# Substitutions in a minibinder against a DUF2521 protein

The starting design is a helical, 78-residue minibinder that rests against helices of its target, a DUF2521 domain-containing protein from Bacillaceae.

Target sequence: MAVITSLAEKRQEKQLRYERKMLRELSLEKLRAKVLEHFVPFYHTYRIFPSVVEEGCIDLAIEAYLLGAHYSRFGYYGEPADSVRRRCVQEEKYLVDTLFDFLCFWGNIDDDLLSQSLYYACEQYIGGWWTEGFERGKKRRRLKLH

Starting design: MPNLEILIYMIRKKVKPENVIRDAGGKIKDDEELERKLEELSKLAEETIEKLEKAKSQEELEKLYKEFMEKYRKIVNS

Folding the sequences together gives this model.
Amino acid sequence: MAVITSLAEKRQEKQLRYERKMLRELSLEKLRAKVLEHFVPFYHTYRIFPSVVEEGCIDLAIEAYLLGAHYSRFGYYGEPADSVRRRCVQEEKYLVDTLFDFLCFWGNIDDDLLSQSLYYACEQYIGGWWTEGFERGKKRRRLKLH
Amino acid sequence: MPNLEILIYMIRKKVKPENVIRDAGGKIKDDEELERKLEELSKLAEETIEKLEKAKSQEELEKLYKEFMEKYRKIVNS
Repeated sequence: MAVITSLAEKRQEKQLRYERKMLRELSLEKLRAKVLEHFVPFYHTYRIFPSVVEEGCIDLAIEAYLLGAHYSRFGYYGEPADSVRRRCVQEEKYLVDTLFDFLCFWGNIDDDLLSQSLYYACEQYIGGWWTEGFERGKKRRRLKLH
Repeated sequence: MPNLEILIYMIRKKVKPENVIRDAGGKIKDDEELERKLEELSKLAEETIEKLEKAKSQEELEKLYKEFMEKYRKIVNS
């Protein structure tokens, strides 16, 4: 058992507990369904859509979900979702760019139009998970009143 | 080059507690089991990253990443 000896260590433990609670209600079935929904149009670009690629999409979905959940504290205090999303635009863009580059690594994308379409799919996928985390986090904070 | 850096980033994300807990599907029984798996996965990640940094082709990078994922799953599900 680790002894918590600093304020920074206590804040990190609280954040980890919050993230675990947020993740408990996130089903693997829904995670896989969203991969299919956004990326099935690109399956022909891969010889087989490997499980390693699906898992990468899921890992980045979880990051986006937790990012939205983290920022939900502003939505609880009344700030509109669009305004809150502007506060983390660089963090969200990093996730989009990382997912895009990962998919290009496995897919050998050489066509500019296909590349633009894939980037848009990445934006929609990441943005959707951010919103889900934001709304679920806002609901959870409301239920914990005070 | 993003290829090496992307794979390293994804590997480091994969071994974080939140992903390991999710991938285990509720099968991790207590904190001691989780800590043992996280330590073993951390060692696997660093070993894989060292090999990735020495890789000389995209095919070698793909092979190493796939091997990481296979070993990752064995540890998570053990």

Binder helices 1 and 4 cover the target's aromatic residues F102, F105 and W106. Binder K13, K14 and R73 form salt bridges along an acidic stretch of the target (E55, D59 and E63), with helix 2 alongside. All structures and outcomes here are computed predictions, and none has been measured. Each mutant is compared with the parent sequence, meaning the best design up to that point.

## L34D

Binder L34, in helix 3, has no lasting contact with the target. Is L34D worth synthesizing for tighter binding?

Probably not; predicted binding looks about the same. The aspartate also stays off the interface, which likely explains the tolerance. It is not kept.

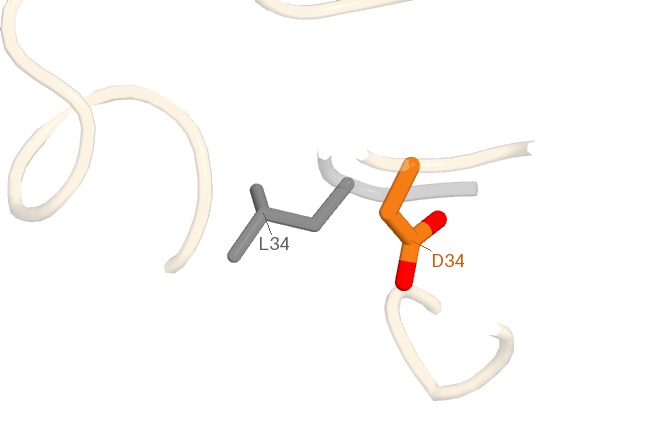
L34D, with the old binder overlaid on the new pose, the old side chain gray and the new one orange; target residues, otherwise blue, are too distant to appear. Here and below, any dashes link polar atoms that lie close in one sampled model; the text counts only contacts that most of the models share.

## R22K and Y65H

Binder R22, in helix 2, touches target I62, while Y65, in helix 4, nestles against target V52, F102 and W106. Is it true that with R22K and Y65H the binder no longer matches the parent sequence?

True; it is predicted to bind far less well, and no reliable pose emerges. Placing a smaller, more polar ring among hydrophobic residues is a plausible cause, though neither substitution is tested alone.

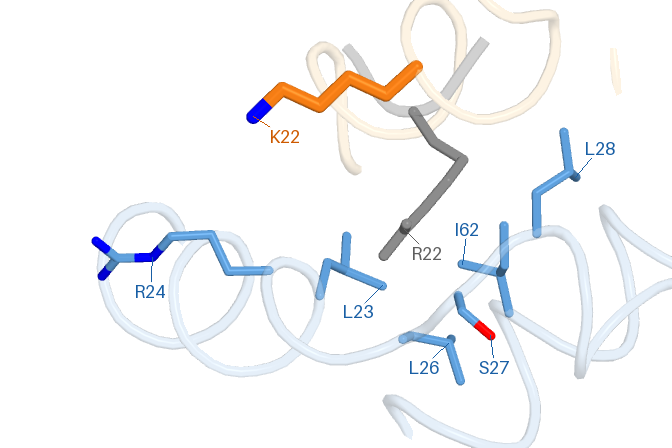
R22K, overlaid on the earlier pose, near target L23, L26 and I62.

## M69N

Binder M69, in helix 4, only grazes target V52 and E55. Does M69N weaken or strengthen the grip?

It greatly weakens the modelled grip. N69 rests against target V52, and binder K14 stops packing against target D59. These small shifts do not explain so large a drop, though asparagine's poor fit to helices may contribute.

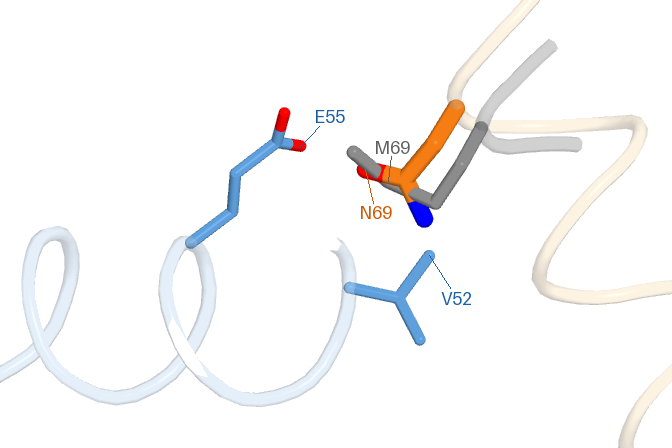
M69N beside target V52 and E55.

## L7W and E62Q

Binder L7, in helix 1, touches target F105, and E62, in helix 4, touches target F105 and W106. Does the mutant with L7W and E62Q outperform the parent sequence?

No, it is predicted to underperform badly. W7 reaches target F102, F105 and W106, and Q62 keeps the old contacts, but binder I6 loses target F102. The bulky tryptophan may disturb neighbouring packing, although this pair cannot separate the two effects.

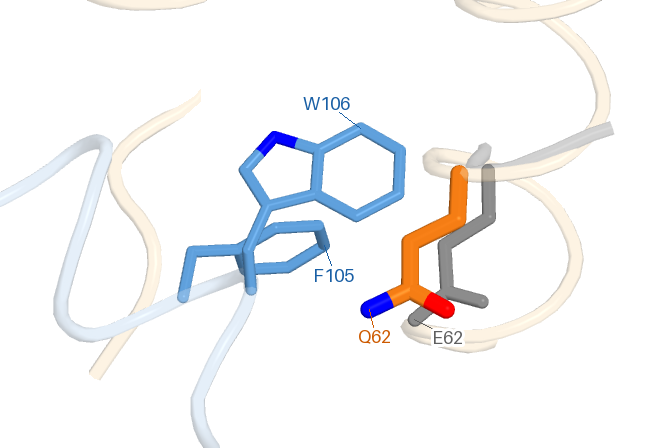
E62Q beside target F105 and W106.

## R22H and R73L

Binder R22 leans on target I62, and R73, in helix 4, forms a salt bridge with target E55. Do R22H and R73L weaken the interaction?

No, the computed interaction is essentially unaffected. H22 still meets target I62, L73 makes no stable contact, and binder D23 now lies near the similarly charged target E55. The salt bridge seems dispensable here, but the parent sequence stays.

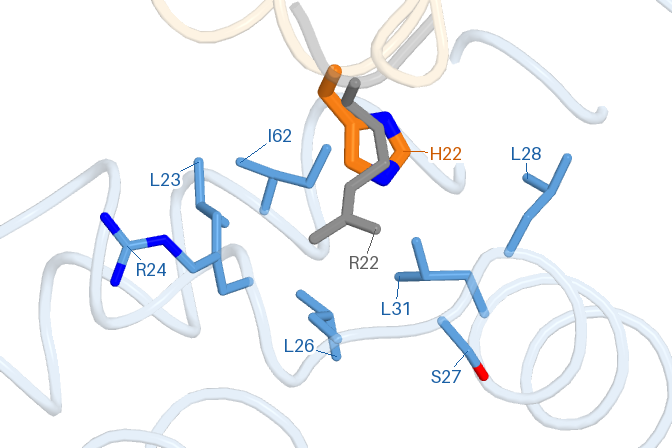
R22H near target L23, L31 and I62.

## N3L and M69Y

Binder N3, in helix 1, lies against target F105, while M69 brushes target V52 and E55. Do N3L and M69Y enhance affinity?

No, predicted affinity is diminished. Y69 hydrogen-bonds to target S51 and E55 and packs against V52 and E55. L3 still touches target F105, but binder L7 and L61 lose that residue, and Q58 loses its hydrogen bond to the F105 backbone. Those losses may outweigh the new bonds.

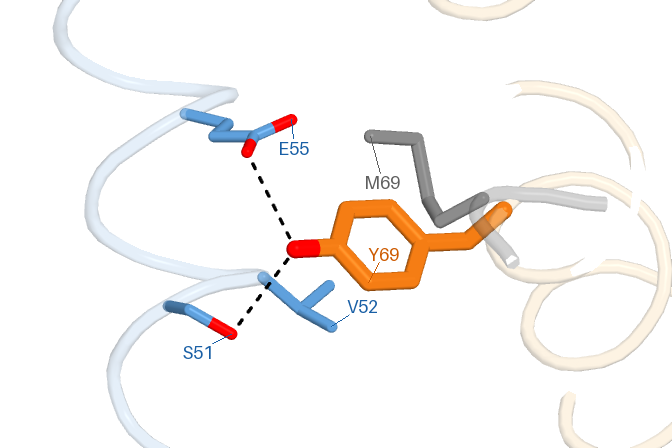
M69Y beside target S51, V52 and E55.

## R22N

Binder R22 sits against target I62. Is R22N worth making in the hope of tighter binding?

Probably not; modelled binding is about level, and the substitution is not kept. N22 retains the contact, suggesting that it does not require arginine. Binder Y9 gains a hydrogen bond to target E63, and binder K66 reaches target I48, without evident benefit.

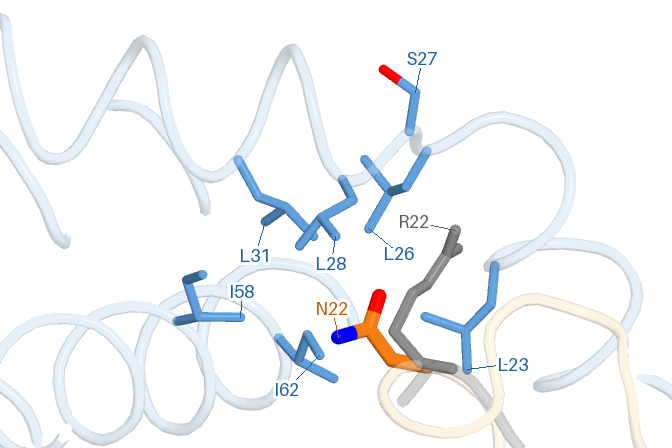
R22N near target L31, I58 and I62.

## L7W

Binder L7 contacts the ring of target F105. Is it true that L7W alone leaves the binder behind the parent sequence?

True; predicted binding is far poorer, with no dependable pose. Tryptophan is probably too large for this site, which could also account for its result alongside E62Q.

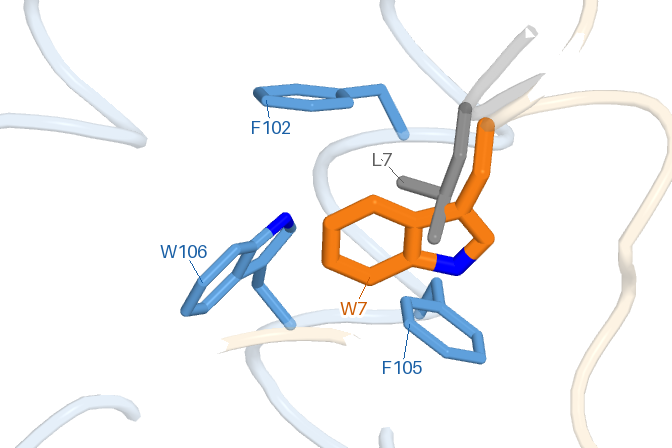
L7W with target F102, F105 and W106.

## E62F

Binder E62 lies across target F105 and W106. Does E62F loosen or tighten the hold?

It loosens the predicted hold sharply. F62 touches the same two residues, so the contacts do not explain the drop. Aromatic neighbours evidently do not guarantee that another ring will help.

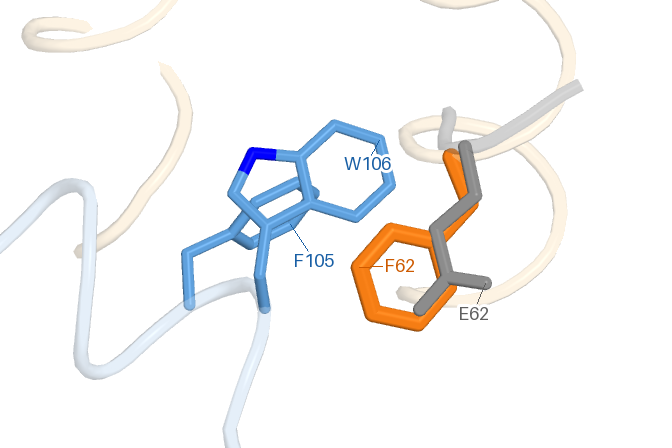
E62F beside target F105 and W106.

## E62K

E62K reverses the charge of that same binder residue beside target F105 and W106. Does this mutant outperform the parent sequence?

Yes, it is predicted to bind better, and it becomes the parent sequence. K62 keeps both contacts and adds hydrogen bonds to target N108 and the F105 backbone, while binder Q58 gives up its own bond to that backbone. Lysine likely suits the site because its long stem can lie along the rings while its tip donates hydrogen bonds.

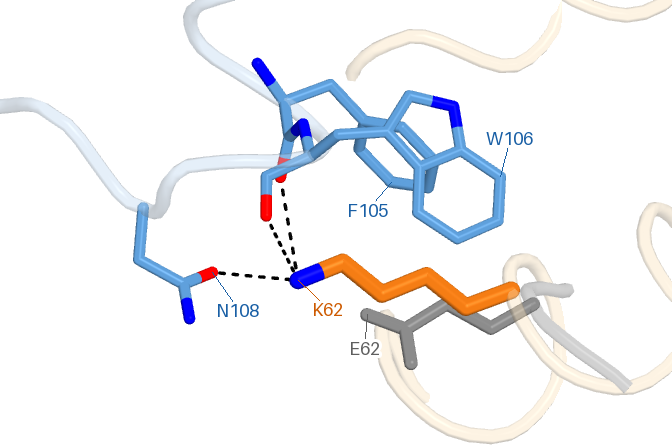
E62K with target F105, W106 and N108.

## R22E and Y65F

Binder R22 now forms a salt bridge with target D59 as well as touching I62, and binder Y65 meets target V52, F102 and W106. Do R22E and Y65F weaken the interaction?

Yes, the computed interaction is far weaker, and the binder finds no convincing pose. Glutamate may be repelled by target D59, or the tyrosine hydroxyl may matter. Both mutants that alter Y65 fare very poorly, but both also alter R22.

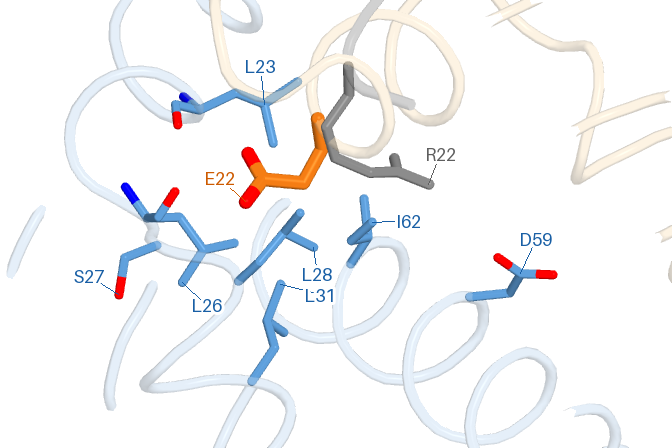
R22E near target L31, D59 and I62.

## K66L

Binder K66, in helix 4, touches target W106. Does K66L improve on the affinity of the parent sequence?

Yes, predicted affinity rises, and K66L is carried forward with E62K. Leucine contacts target F49 and V52 as well as W106, and binder R73 gains a hydrogen bond to target S51. A nonpolar side chain probably matches this hydrophobic patch better than a charged one.

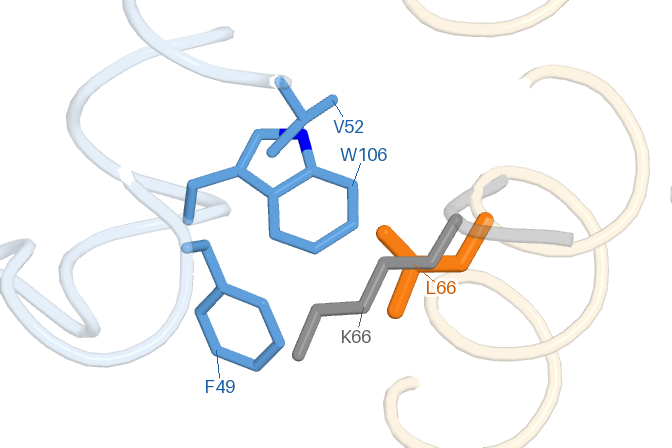
K66L with target F49, V52 and W106.

## I21Q and L66A

Binder I21, in helix 2, rests on target R20, and L66 covers target F49, V52 and W106. Is the mutant with I21Q and L66A worth synthesizing?

No, it is expected to bind worse. Q21 hydrogen-bonds to target R20, but A66 only skims target V52. Lost hydrophobic coverage is a likely cause, though I21Q may share the responsibility.

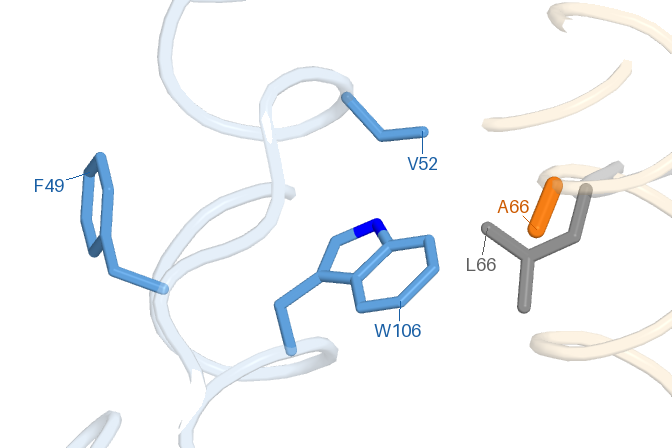
L66A with target F49, V52 and W106.

## M1D and N3D

Binder M1, in the terminal loop, has no regular target partner, while N3 touches target F105. Is it true that M1D and N3D reduce binding?

True; the mutant is predicted to bind less well. D1 remains free and D3 still touches F105, so the contacts offer no explanation. Added negative charge near target D101 is one possibility.

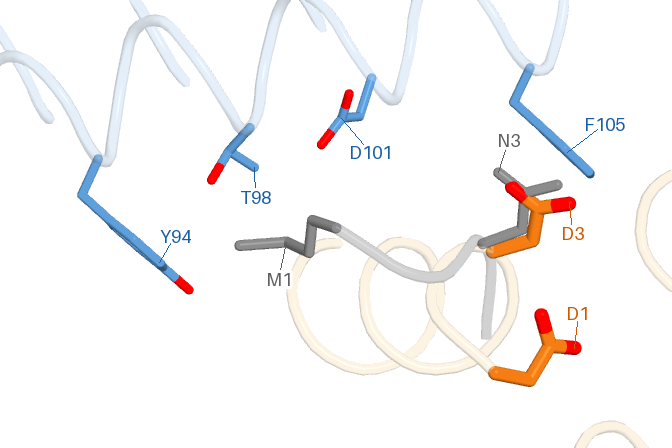
N3D and M1D with target Y94, T98, D101 and F105.

## E18D

Binder E18, in helix 2, sits near two other acids, target E19 and E63. Does E18D weaken or strengthen the grip?

Neither; the modelled grip is essentially unchanged, and the parent sequence stays. D18 forms a salt bridge with target R20 and touches L23, but remains near E19, while binder R73 loses its bond to target S51. The gains and losses may cancel.

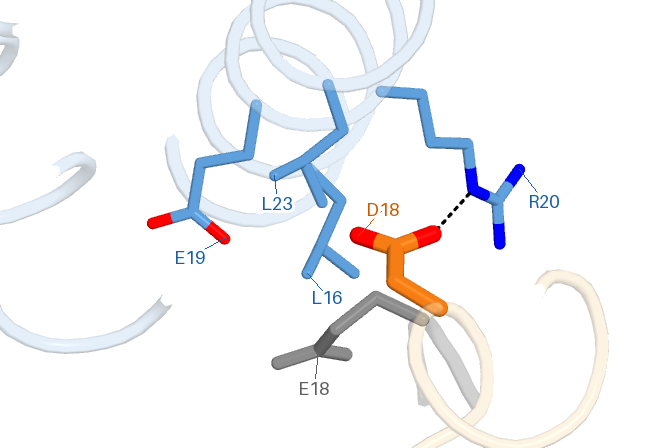
E18D with target L16, E19, R20 and L23.

## K14R

Binder K14, in helix 1, forms salt bridges with target E55 and D59. Does the K14R mutant outperform the parent sequence?

No, predicted binding is on par, and it is not kept. R14 retains the D59 bridge, packs against E55 and hydrogen-bonds to its backbone. Binder K16 gains a bridge to target E63 as binder R22 loses one to target D59. Either positive side chain appears to serve.

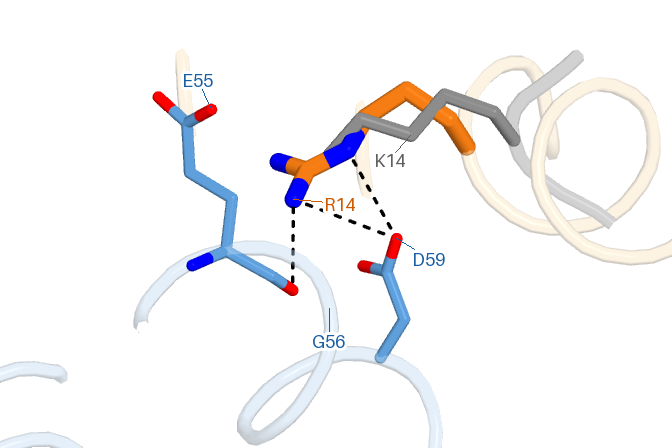
K14R beside target E55, G56 and D59.

## E18N and M69H

Binder E18 lies near target E19 and E63, and binder M69 now rests against target E55. Do E18N and M69H enhance affinity?

Yes, computed affinity is enhanced, and both are kept. N18 hydrogen-bonds to target R20 and the L16 backbone. H69 fits against target S51, V52 and E55 and hydrogen-bonds to E55. Binder K16 gains a bridge to target E63 and binder P17 meets target L16, although binder L66 loses target F49. Relief of charge repulsion and the new bonds may both help, but neither substitution is isolated.

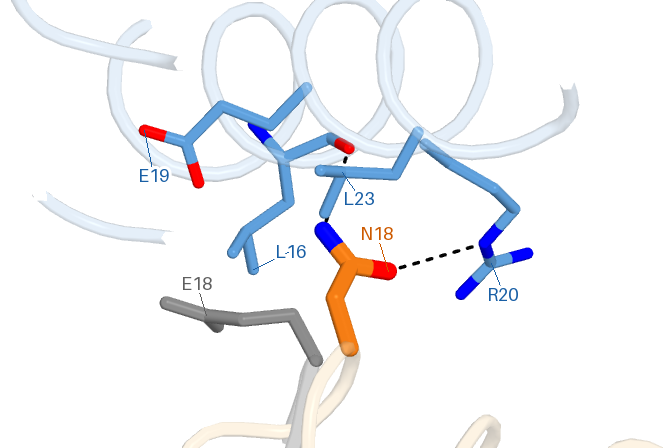
E18N with target L16, E19, R20 and L23.

## E18N, E62K, K66L and M69H together

The best design overall carries these four substitutions. It is predicted to bind far better than the starting design, with a confidently modelled interface.

Final sequence: MPNLEILIYMIRKKVKPNNVIRDAGGKIKDDEELERKLEELSKLAEETIEKLEKAKSQEELKKLYLEFHEKYRKIVNS

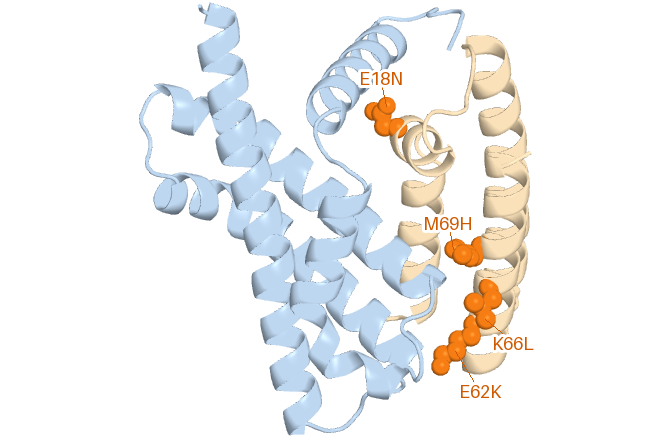
The whole final complex, with the target pale blue, the binder pale orange and side chains that differ from the start as orange spheres.

## What does this target want from a binder?

The predictions favor close packing around target F102, F105 and W106, supplied by binder I6, L7, M10, L61 and Y65. They favor leucine at binder position 66, against target V52 and W106, and lysine at 62, where it both packs and donates hydrogen bonds.

Facing target E55, D59 and E63, the favored designs keep positive side chains at binder positions 13 and 14, while R73 seems less important. Asparagine at binder 18 and histidine at 69 are favored as a pair, and position 22 tolerates asparagine or histidine in the mutants tried.

The predictions argue against tryptophan at binder 7, phenylalanine at 62 and asparagine at 69. With less certainty, because the substitutions come in pairs, they also discourage replacing Y65, shrinking L66, and placing acids at position 22 or the binder's N-terminus.